Designing a minibinder against an Enterococcaceae protein-tyrosine-phosphatase

The surface that the binder covered on this Enterococcaceae protein-tyrosine-phosphatase was a patch of loops and helical segments, with aromatic side chains set among acidic and polar ones. The binder was a helical protein of 91 residues. All structures and outcomes here were computed, and none was measured in an experiment.

Target sequence: MKRVLFVCLGNICRSPMAEGLMRAYSQEQGVPLVVDSAATSAWEVGNPLHPGTAKILRQAGIDMSGMQARQIRLEDWQKYDYIIPMDHDNLTDLESSAPAGHKAKVATYLSVVPGKEAQDVPDPWYTGDFNETRDLLQAGLPYWLAKFRDEQE

Starting binder: SKLEEMVEEFIEVFEKLEEKLGDKLGDEEHFKEIVEVEKELAKKLAKKYGISERKLRQAFRHLPFTYLYVGKVKTFEDAKDFLREALKKLQ

Computed backbone of the complex, before any changes:
């Protein structure tokens, strides 16, 4: 069973959306996963999801119980097989704090999507467009799931 | 200090937004207006104090959410403390 952690700056918009969408998708595909999300910063810790993300997940019928912003911890680097930042700023922050000898595979969310490998998942806090962010996250789900099955060898 | 000057400038702008919008400050339809004000302030302060505009935008976005949507920051004195801590991490 693969363990996957999605990461963004605050853990209120993008990474909890990715968590909810991937958890639902993996269940639909019959692939058991442990899915969670976290922030690079501590500033939103304890806060609920942004209303825009909550609306997306609610409309998709995805359970949001227990989703609360938290910061990535050193223990996460040992627990998770994949740590997936939403953008390259998140990646830079993760690499600067990564413990030596960690086993987690780190790659940006869109890195697995053909034609979008260098793109960031846009931060809807700044764009105001939660649907655009959802659509890009949805596009990545099958590619990530295939990767989770293939790279365990 | 440079830190305290930046905190005061942000709070003055946020106070004006609260005065202008009143009960509507937390409304989703005014979300883009708040974001644009934060972006312009971060640009101004980055030039004035020689700090990364990107890092300032990251720090500034957290206060409006915590104040408007969550209510964990309830006074402007608490908002100053929040910003002070956020901005310290840029140094």
């Amino acid at each position: 069973m693969k363990r996957v952690l999605f990461v963004c700056l605050g853990n209120i918009c993008r990474s909890p959306m990715a968590e909810g969408l991937m958890r639902a998708y993996s269940q639909e595909q019959g692939v058991p996963l442990v899915v969670d999300s976290a922030a690079t910063s501590a500033w939103e810790v304890g806060n609920p999801l942004h209303p825009g993300t909550a609306k997306i997940l609610r409309q998709a019928g995805i359970d949001m119980s227990g989703m609360q912003a938290r910061q990535i911890r050193l223990e996460d680097w040992q627990k998770y097989d994949y740590i997936i930042p939403m953008d390259h700023d998140n990646l830079t922050d993760l690499e600067s704090s990564a413990p030596a000898g960690h086993k987690a595979k780190v790659a940006t969310y869109l890195s697995v999507v053909p034609g979008k490998e260098a793109q960031d998942v846009p931060d809807p806090w700044y764009t105001g467009d939660f649907n655009e962010t959802r659509d890009l996250l949805q596009a990545g789900l099958p590619y990530w799931l295939a990767k989770f099955r293939d790279e365990q060898e | 200090s440079k830190l305290e000057e930046m905190v005061e400038e942000f709070i003055e702008v946020f106070e004006k937004l609260e005065e202008k919008l009143g009960d509507k400050l937390g409304d989703e339809e005014h979300f883009k207006e708040i974001v644009e004000v934060e972006k312009e302030l971060a640009k101004k302060l980055a030039k004035k104090y020689g700090i990364s505009e990107r890092k300032l935008r990251q720090a500034f976005r957290h206060l409006p959410f915590t104040y408007l949507y969550v209510g964990k920051v309830k006074t402007f004195e608490d908002a100053k403390d929040f910003l002070r801590e956020a901005l310290k991490k840029l140094q």

The patch included the target's Leu9 and Ile12, a loop running from Trp43 to His50, and a stretch bearing Asp123, Trp125 and Tyr126. Helix 2 of the starting binder lay against that last stretch, helix 3 spanned the patch, and helix 4 rested on target Trp43. Each variant was made from the running best, initially the starting binder.

1. T66M and A86S changed binder Thr66, which hydrogen-bonded to target Asn47, and binder Ala86, which rested on target Trp43. Predicted binding deteriorated sharply versus the running best. The binder could no longer be placed reliably, so its new contacts were unknown. The threonine's hydrogen bond may have mattered in this starting interface, but the two effects could not be separated.

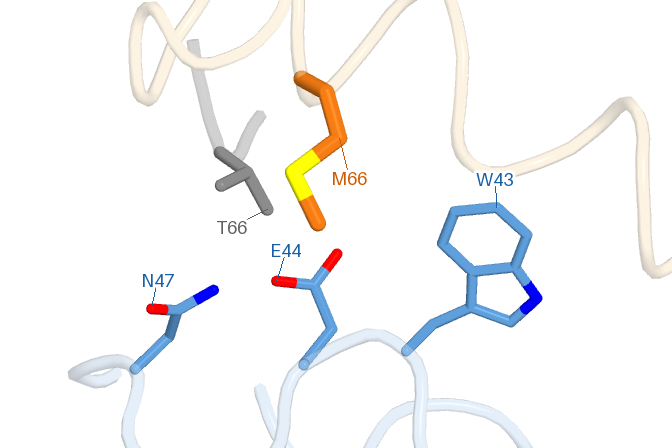
T66M beside target Trp43, Glu44 and Asn47, with the old side chain in gray, the new one in orange and target residues in blue. Here and below, any dashes link polar atoms that lie close in one sampled model; a bond that most other predictions lack is treated as absent in the text.

2. A59V enlarged a helix 3 alanine that had no consistent contact with the target. I'd call it a loser for predicted binding. No dependable arrangement of the complex emerged. Valine branches close to the backbone, so it may have crowded its surroundings or suited the helix less well.

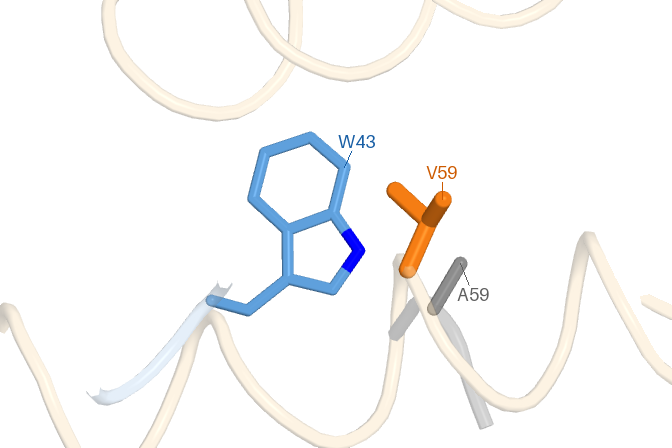
A59V near target Trp43.

3. F31Y, T66M and A86S combined the changes of variant 1, facing target Asn47 and Trp43, with a hydroxyl on binder Phe31, which lay against target Trp125 from helix 2. Relative to the running best, the set was predicted to strongly disfavor complex formation. The binder's placement was again uncertain, and tyrosine evidently did not rescue the other two changes.

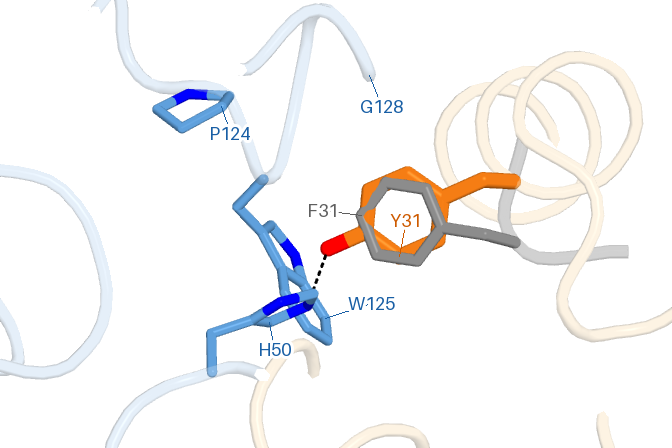
F31Y among target His50, Pro124, Trp125 and Gly128.

4. F31Y and R61F paired the same change beside target Trp125 with replacement of binder Arg61. This helix 3 arginine touched target Leu9, Trp125 and Tyr126 and formed a salt bridge with Asp123. Predicted affinity stood far below that of the running best, with no trustworthy model of the complex. Phenylalanine cannot pair with an aspartate's charge, a plausible cause, although R61F was never tried alone.

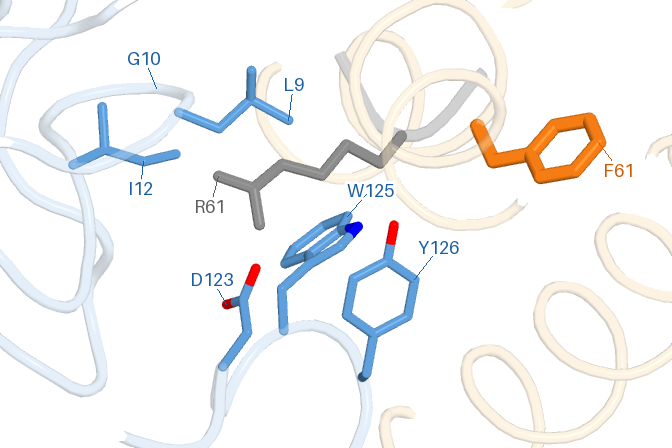
R61F with target Leu9, Asp123, Trp125 and Tyr126.

5. E28K, F31Y and P64M changed binder Glu28 in helix 2, which had no lasting target contact, and binder Phe31 and Pro64, both against target Trp125. The variant was predicted to be affinity-enhancing and became the running best. Lys28 grazed target Gly128, Tyr31 met target Trp125, Thr127 and Gly128, and Met64 stayed on Trp125. Binder Glu38 and Gln58 gained hydrogen bonds to target Tyr126 and Trp43, respectively, while binder Arg57 left Tyr126 and binder Arg54 stopped resting on target Asp89. Removing a proline from helix 3 may have let the interface settle differently, but credit belonged to the whole set.

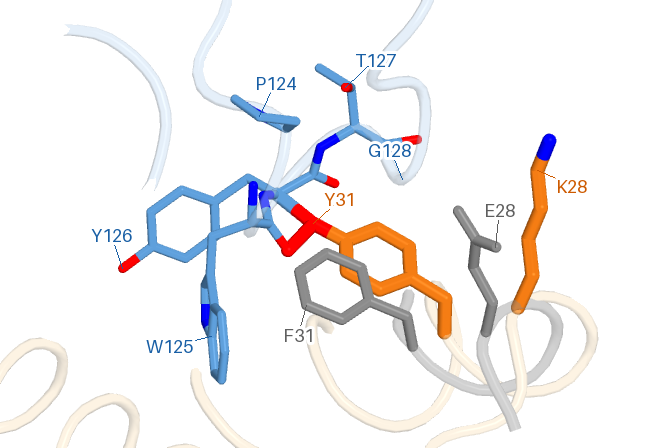
F31Y and E28K beside target Pro124 through Gly128, with the old binder overlaid on the new placement.

6. V35A shortened binder Val35, which touched target Tyr126 from helix 2, and T66M replaced a threonine that by now had no regular target contact. Predicted binding improved over the running best, and both changes were carried forward. Ala35 still met Tyr126, and Met66 only brushed target Asn47. Binder Tyr31 gained a hydrogen bond to target His50 and binder Lys28 settled against target Gly128 and Phe130, while binder Leu90 left target Trp43. The smaller alanine perhaps let helix 2 sit closer, and replacing Thr66 no longer cost a hydrogen bond.

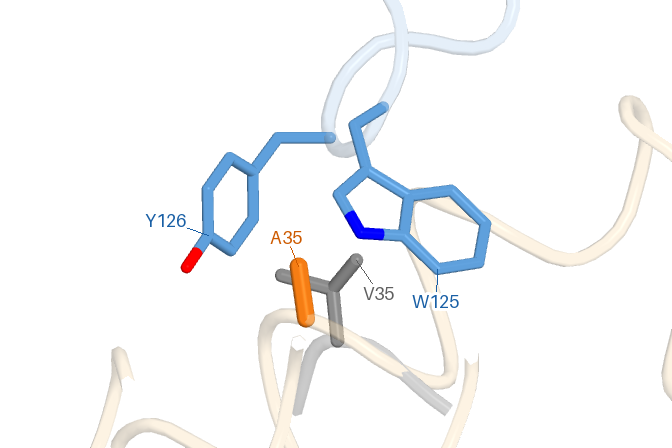
V35A next to target Trp125 and Tyr126.

7. Y31F removed the hydroxyl from binder Tyr31, which hydrogen-bonded to target His50 and lay against His50, Trp125 and Gly128. On the prediction, I'd call this a loser for binding. Phe31 kept only Gly128, and binder Lys28 lost target Phe130. The hydroxyl probably helped hold the ring in place across this part of the target.

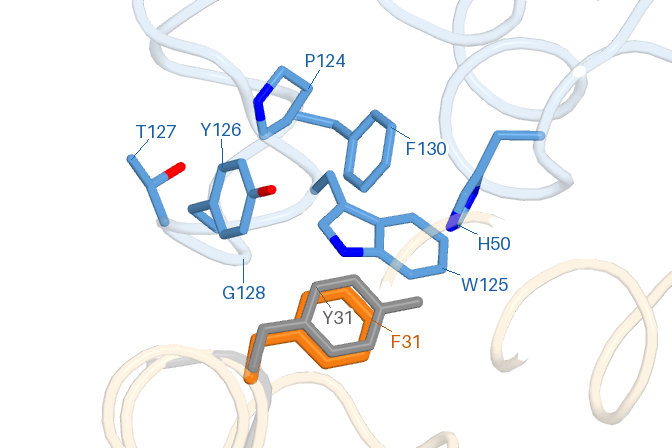
Y31F with target His50, Trp125, Gly128 and Phe130.

8. A35L, F65I and M66V changed binder Ala35, on target Tyr126; binder Phe65, nestled among target Ile12, Glu44, Asn47, His50 and Trp125; and binder Met66, lightly touching Asn47. Relative to the running best, they seemed to strongly disfavor modelled complex formation. The new contacts could not be established. Losing the broad aromatic ring was a likely cause, though leucine's bulk or valine's branching could have contributed.

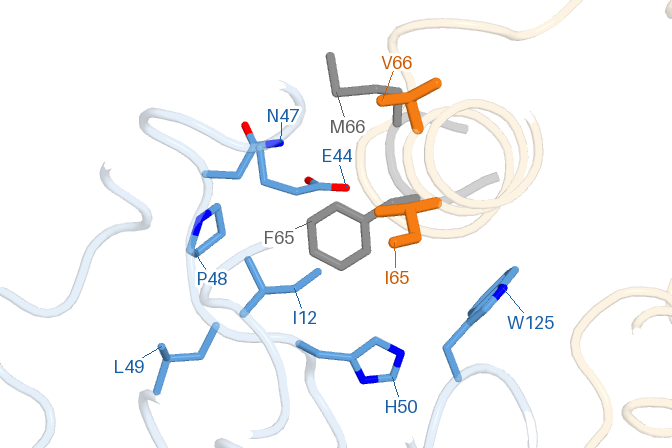
F65I and M66V among target Ile12, Glu44, Asn47, His50 and Trp125.

9. H62E and F65Y changed binder His62, which hydrogen-bonded to target Glu44 and the backbone of Trp43, and the same Phe65 ring. Computed affinity fell far below that of the running best, and the binder found no convincing position. Glutamate may have been repelled by target Glu44, and the tyrosine hydroxyl may have lacked room.

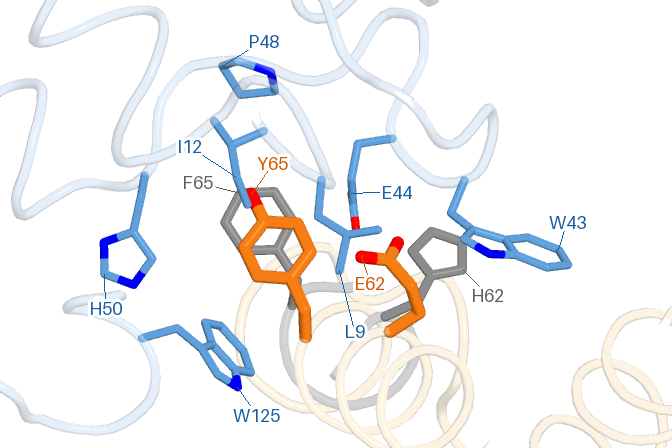
F65Y and H62E with target Ile12, Trp43, Glu44, His50 and Trp125.

10. A86S alone added a hydroxyl to the helix 4 alanine resting on target Trp43. It was predicted to enhance affinity and joined the running best. Ser86 only skimmed Trp43, so the contacts did not explain the gain. Its presence in variants 1 and 3 showed that a change from a losing set could still help in another setting.

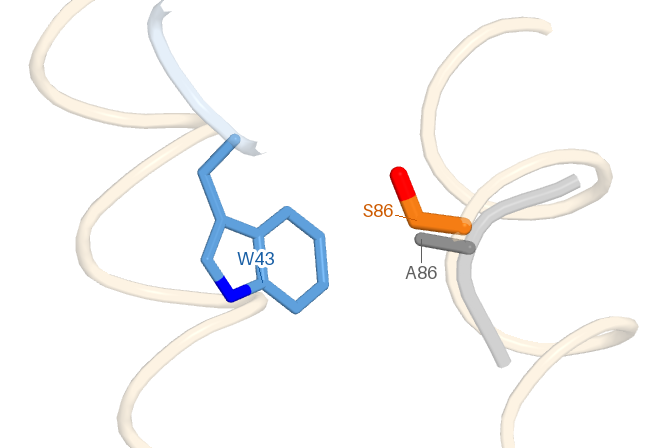
A86S beside target Trp43.

11. V13A, R54K and A59V changed binder Val13 in helix 1, with no persistent target contact; binder Arg54, now salt-bridged to target Asp93; and binder Ala59, now against target Trp43. Predicted binding deteriorated versus the running best. Ala13 gained no contact, Lys54 kept the bridge and Val59 stayed on Trp43, while binder Lys32 lost target Thr127. A small shift in fit was possible, but no single change could yet be blamed.

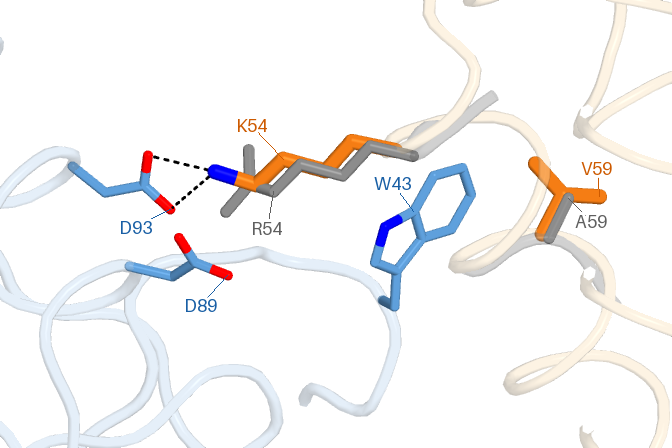
R54K and A59V with target Trp43, Asp89 and Asp93.

12. A59V alone enlarged the binder alanine lying against target Trp43. I'd call it a heavy loser for predicted binding. Val59 still touched Trp43, and binder Ser86 now leaned on it too. Together with variants 2 and 11, this suggested that a branched side chain fitted poorly here. The contacts did not reveal why the loss exceeded that of variant 11.

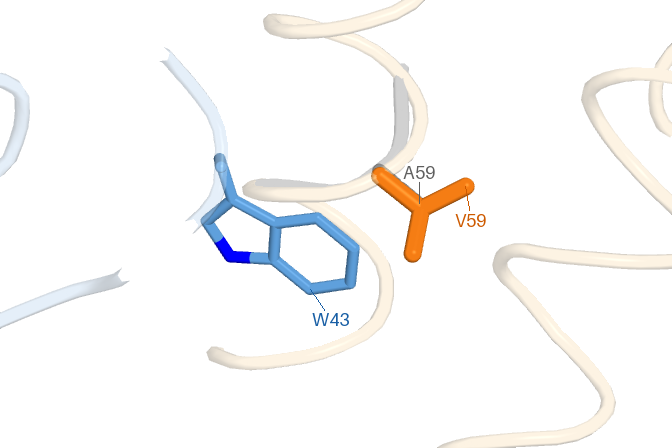
A59V against target Trp43.

13. H30Q replaced a helix 2 histidine that made no sustained contact with the target. Relative to the running best, it was predicted to greatly disfavor complex formation. Gln30 made none either, but binder Lys28 and Lys32 lost target Phe130 and Thr127, respectively. The histidine may have helped position this part of the helix from within the binder.

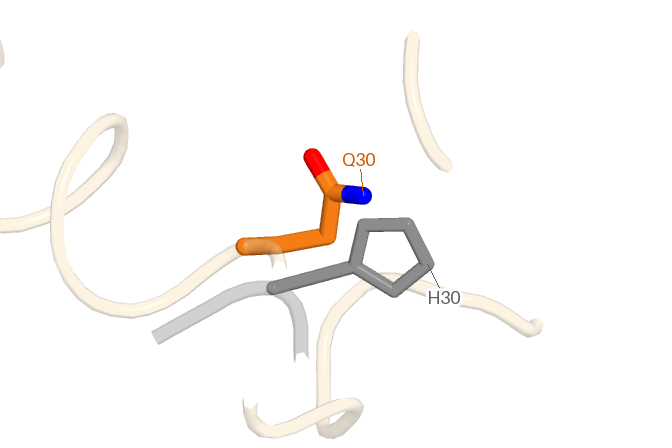
H30Q, with no target residue near enough to be drawn.

14. Q58F and H62N changed binder Gln58, which touched target Leu9 and hydrogen-bonded to Trp43, and binder His62, bonded to target Glu44 and the Trp43 backbone. Expected affinity stood far below that of the running best. Phe58 spread over target Leu9, Gly10, Trp43 and Glu44 without a hydrogen bond, while Asn62 kept the backbone bond but lost Glu44. Binder Arg54 gained a salt bridge to target Asp89, but binder Lys28 left target Gly128 and Phe130, and binder Tyr31 left target Trp125. Wider packing apparently could not replace the lost polar pairings and helix 2 contacts.

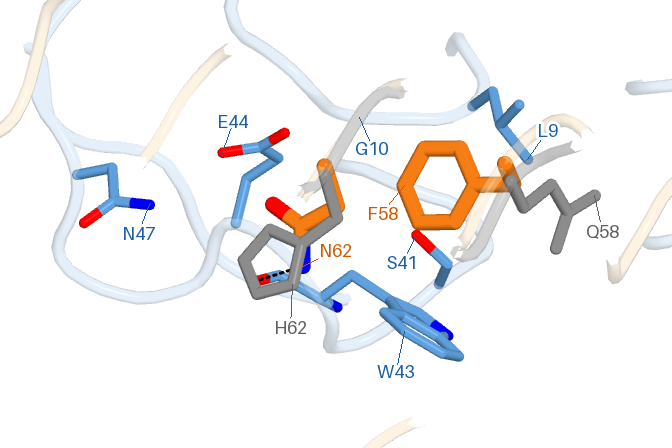
Q58F and H62N among target Leu9, Gly10, Trp43 and Glu44.

15. R54K alone replaced the helix 3 arginine paired with target Asp93. The variant was predicted to be roughly affinity-preserving, and the running best stayed as it was. Lys54 formed the same salt bridge, suggesting that either positive side chain served.

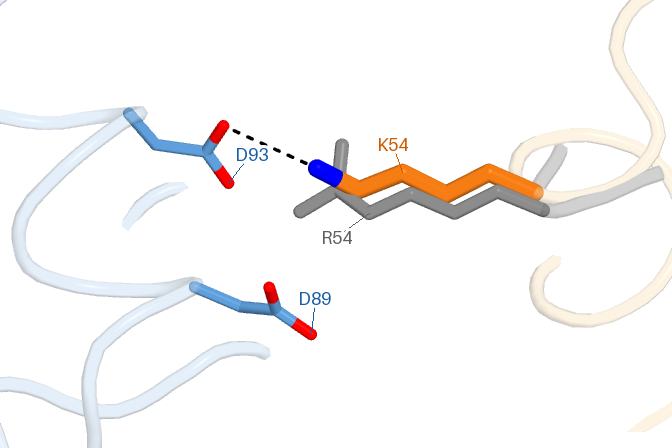
R54K near target Asp89 and Asp93.

The overall best was variant 10, carrying E28K, F31Y, V35A, P64M, T66M and A86S. It was predicted to bind far better than the start, with a confidently modelled interface.

Final binder: SKLEEMVEEFIEVFEKLEEKLGDKLGDKEHYKEIAEVEKELAKKLAKKYGISERKLRQAFRHLMFMYLYVGKVKTFEDAKDFLRESLKKLQ

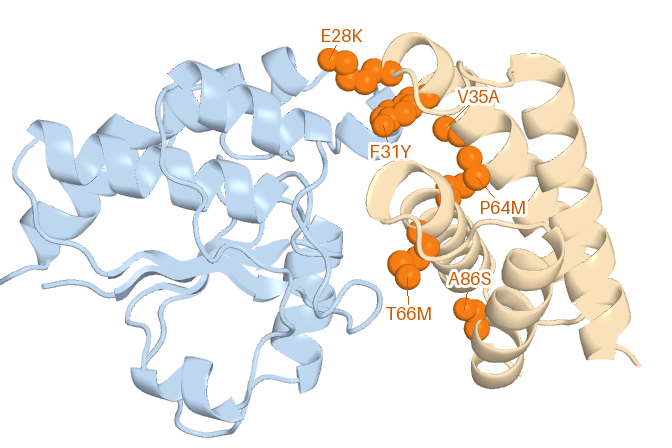
The final complex, with the target in pale blue, the binder in pale orange and side chains that differ from the start as orange spheres.

On binder helix 3, the predictions favored keeping Gln58 and His62 as hydrogen-bond partners for the target's Trp43 and Glu44 loop, Arg61 against target Asp123, and the Phe65 ring among target Ile12, His50 and Trp125, although these positions were only changed in combinations. Position 54 accepted either arginine or lysine opposite target Asp93. On helix 2, the clearest preference was for Tyr31, whose hydroxyl reached target His50. Binder Lys28, a small Ala35 against target Tyr126 and a hydrophobic Met64 on target Trp125 were favored as members of sets, while Ser86 helped on its own. The predictions argued against valine at binder position 59, glutamine at 30, and sets that put an acid opposite target Glu44 or traded helix 3's polar contacts for aromatic bulk.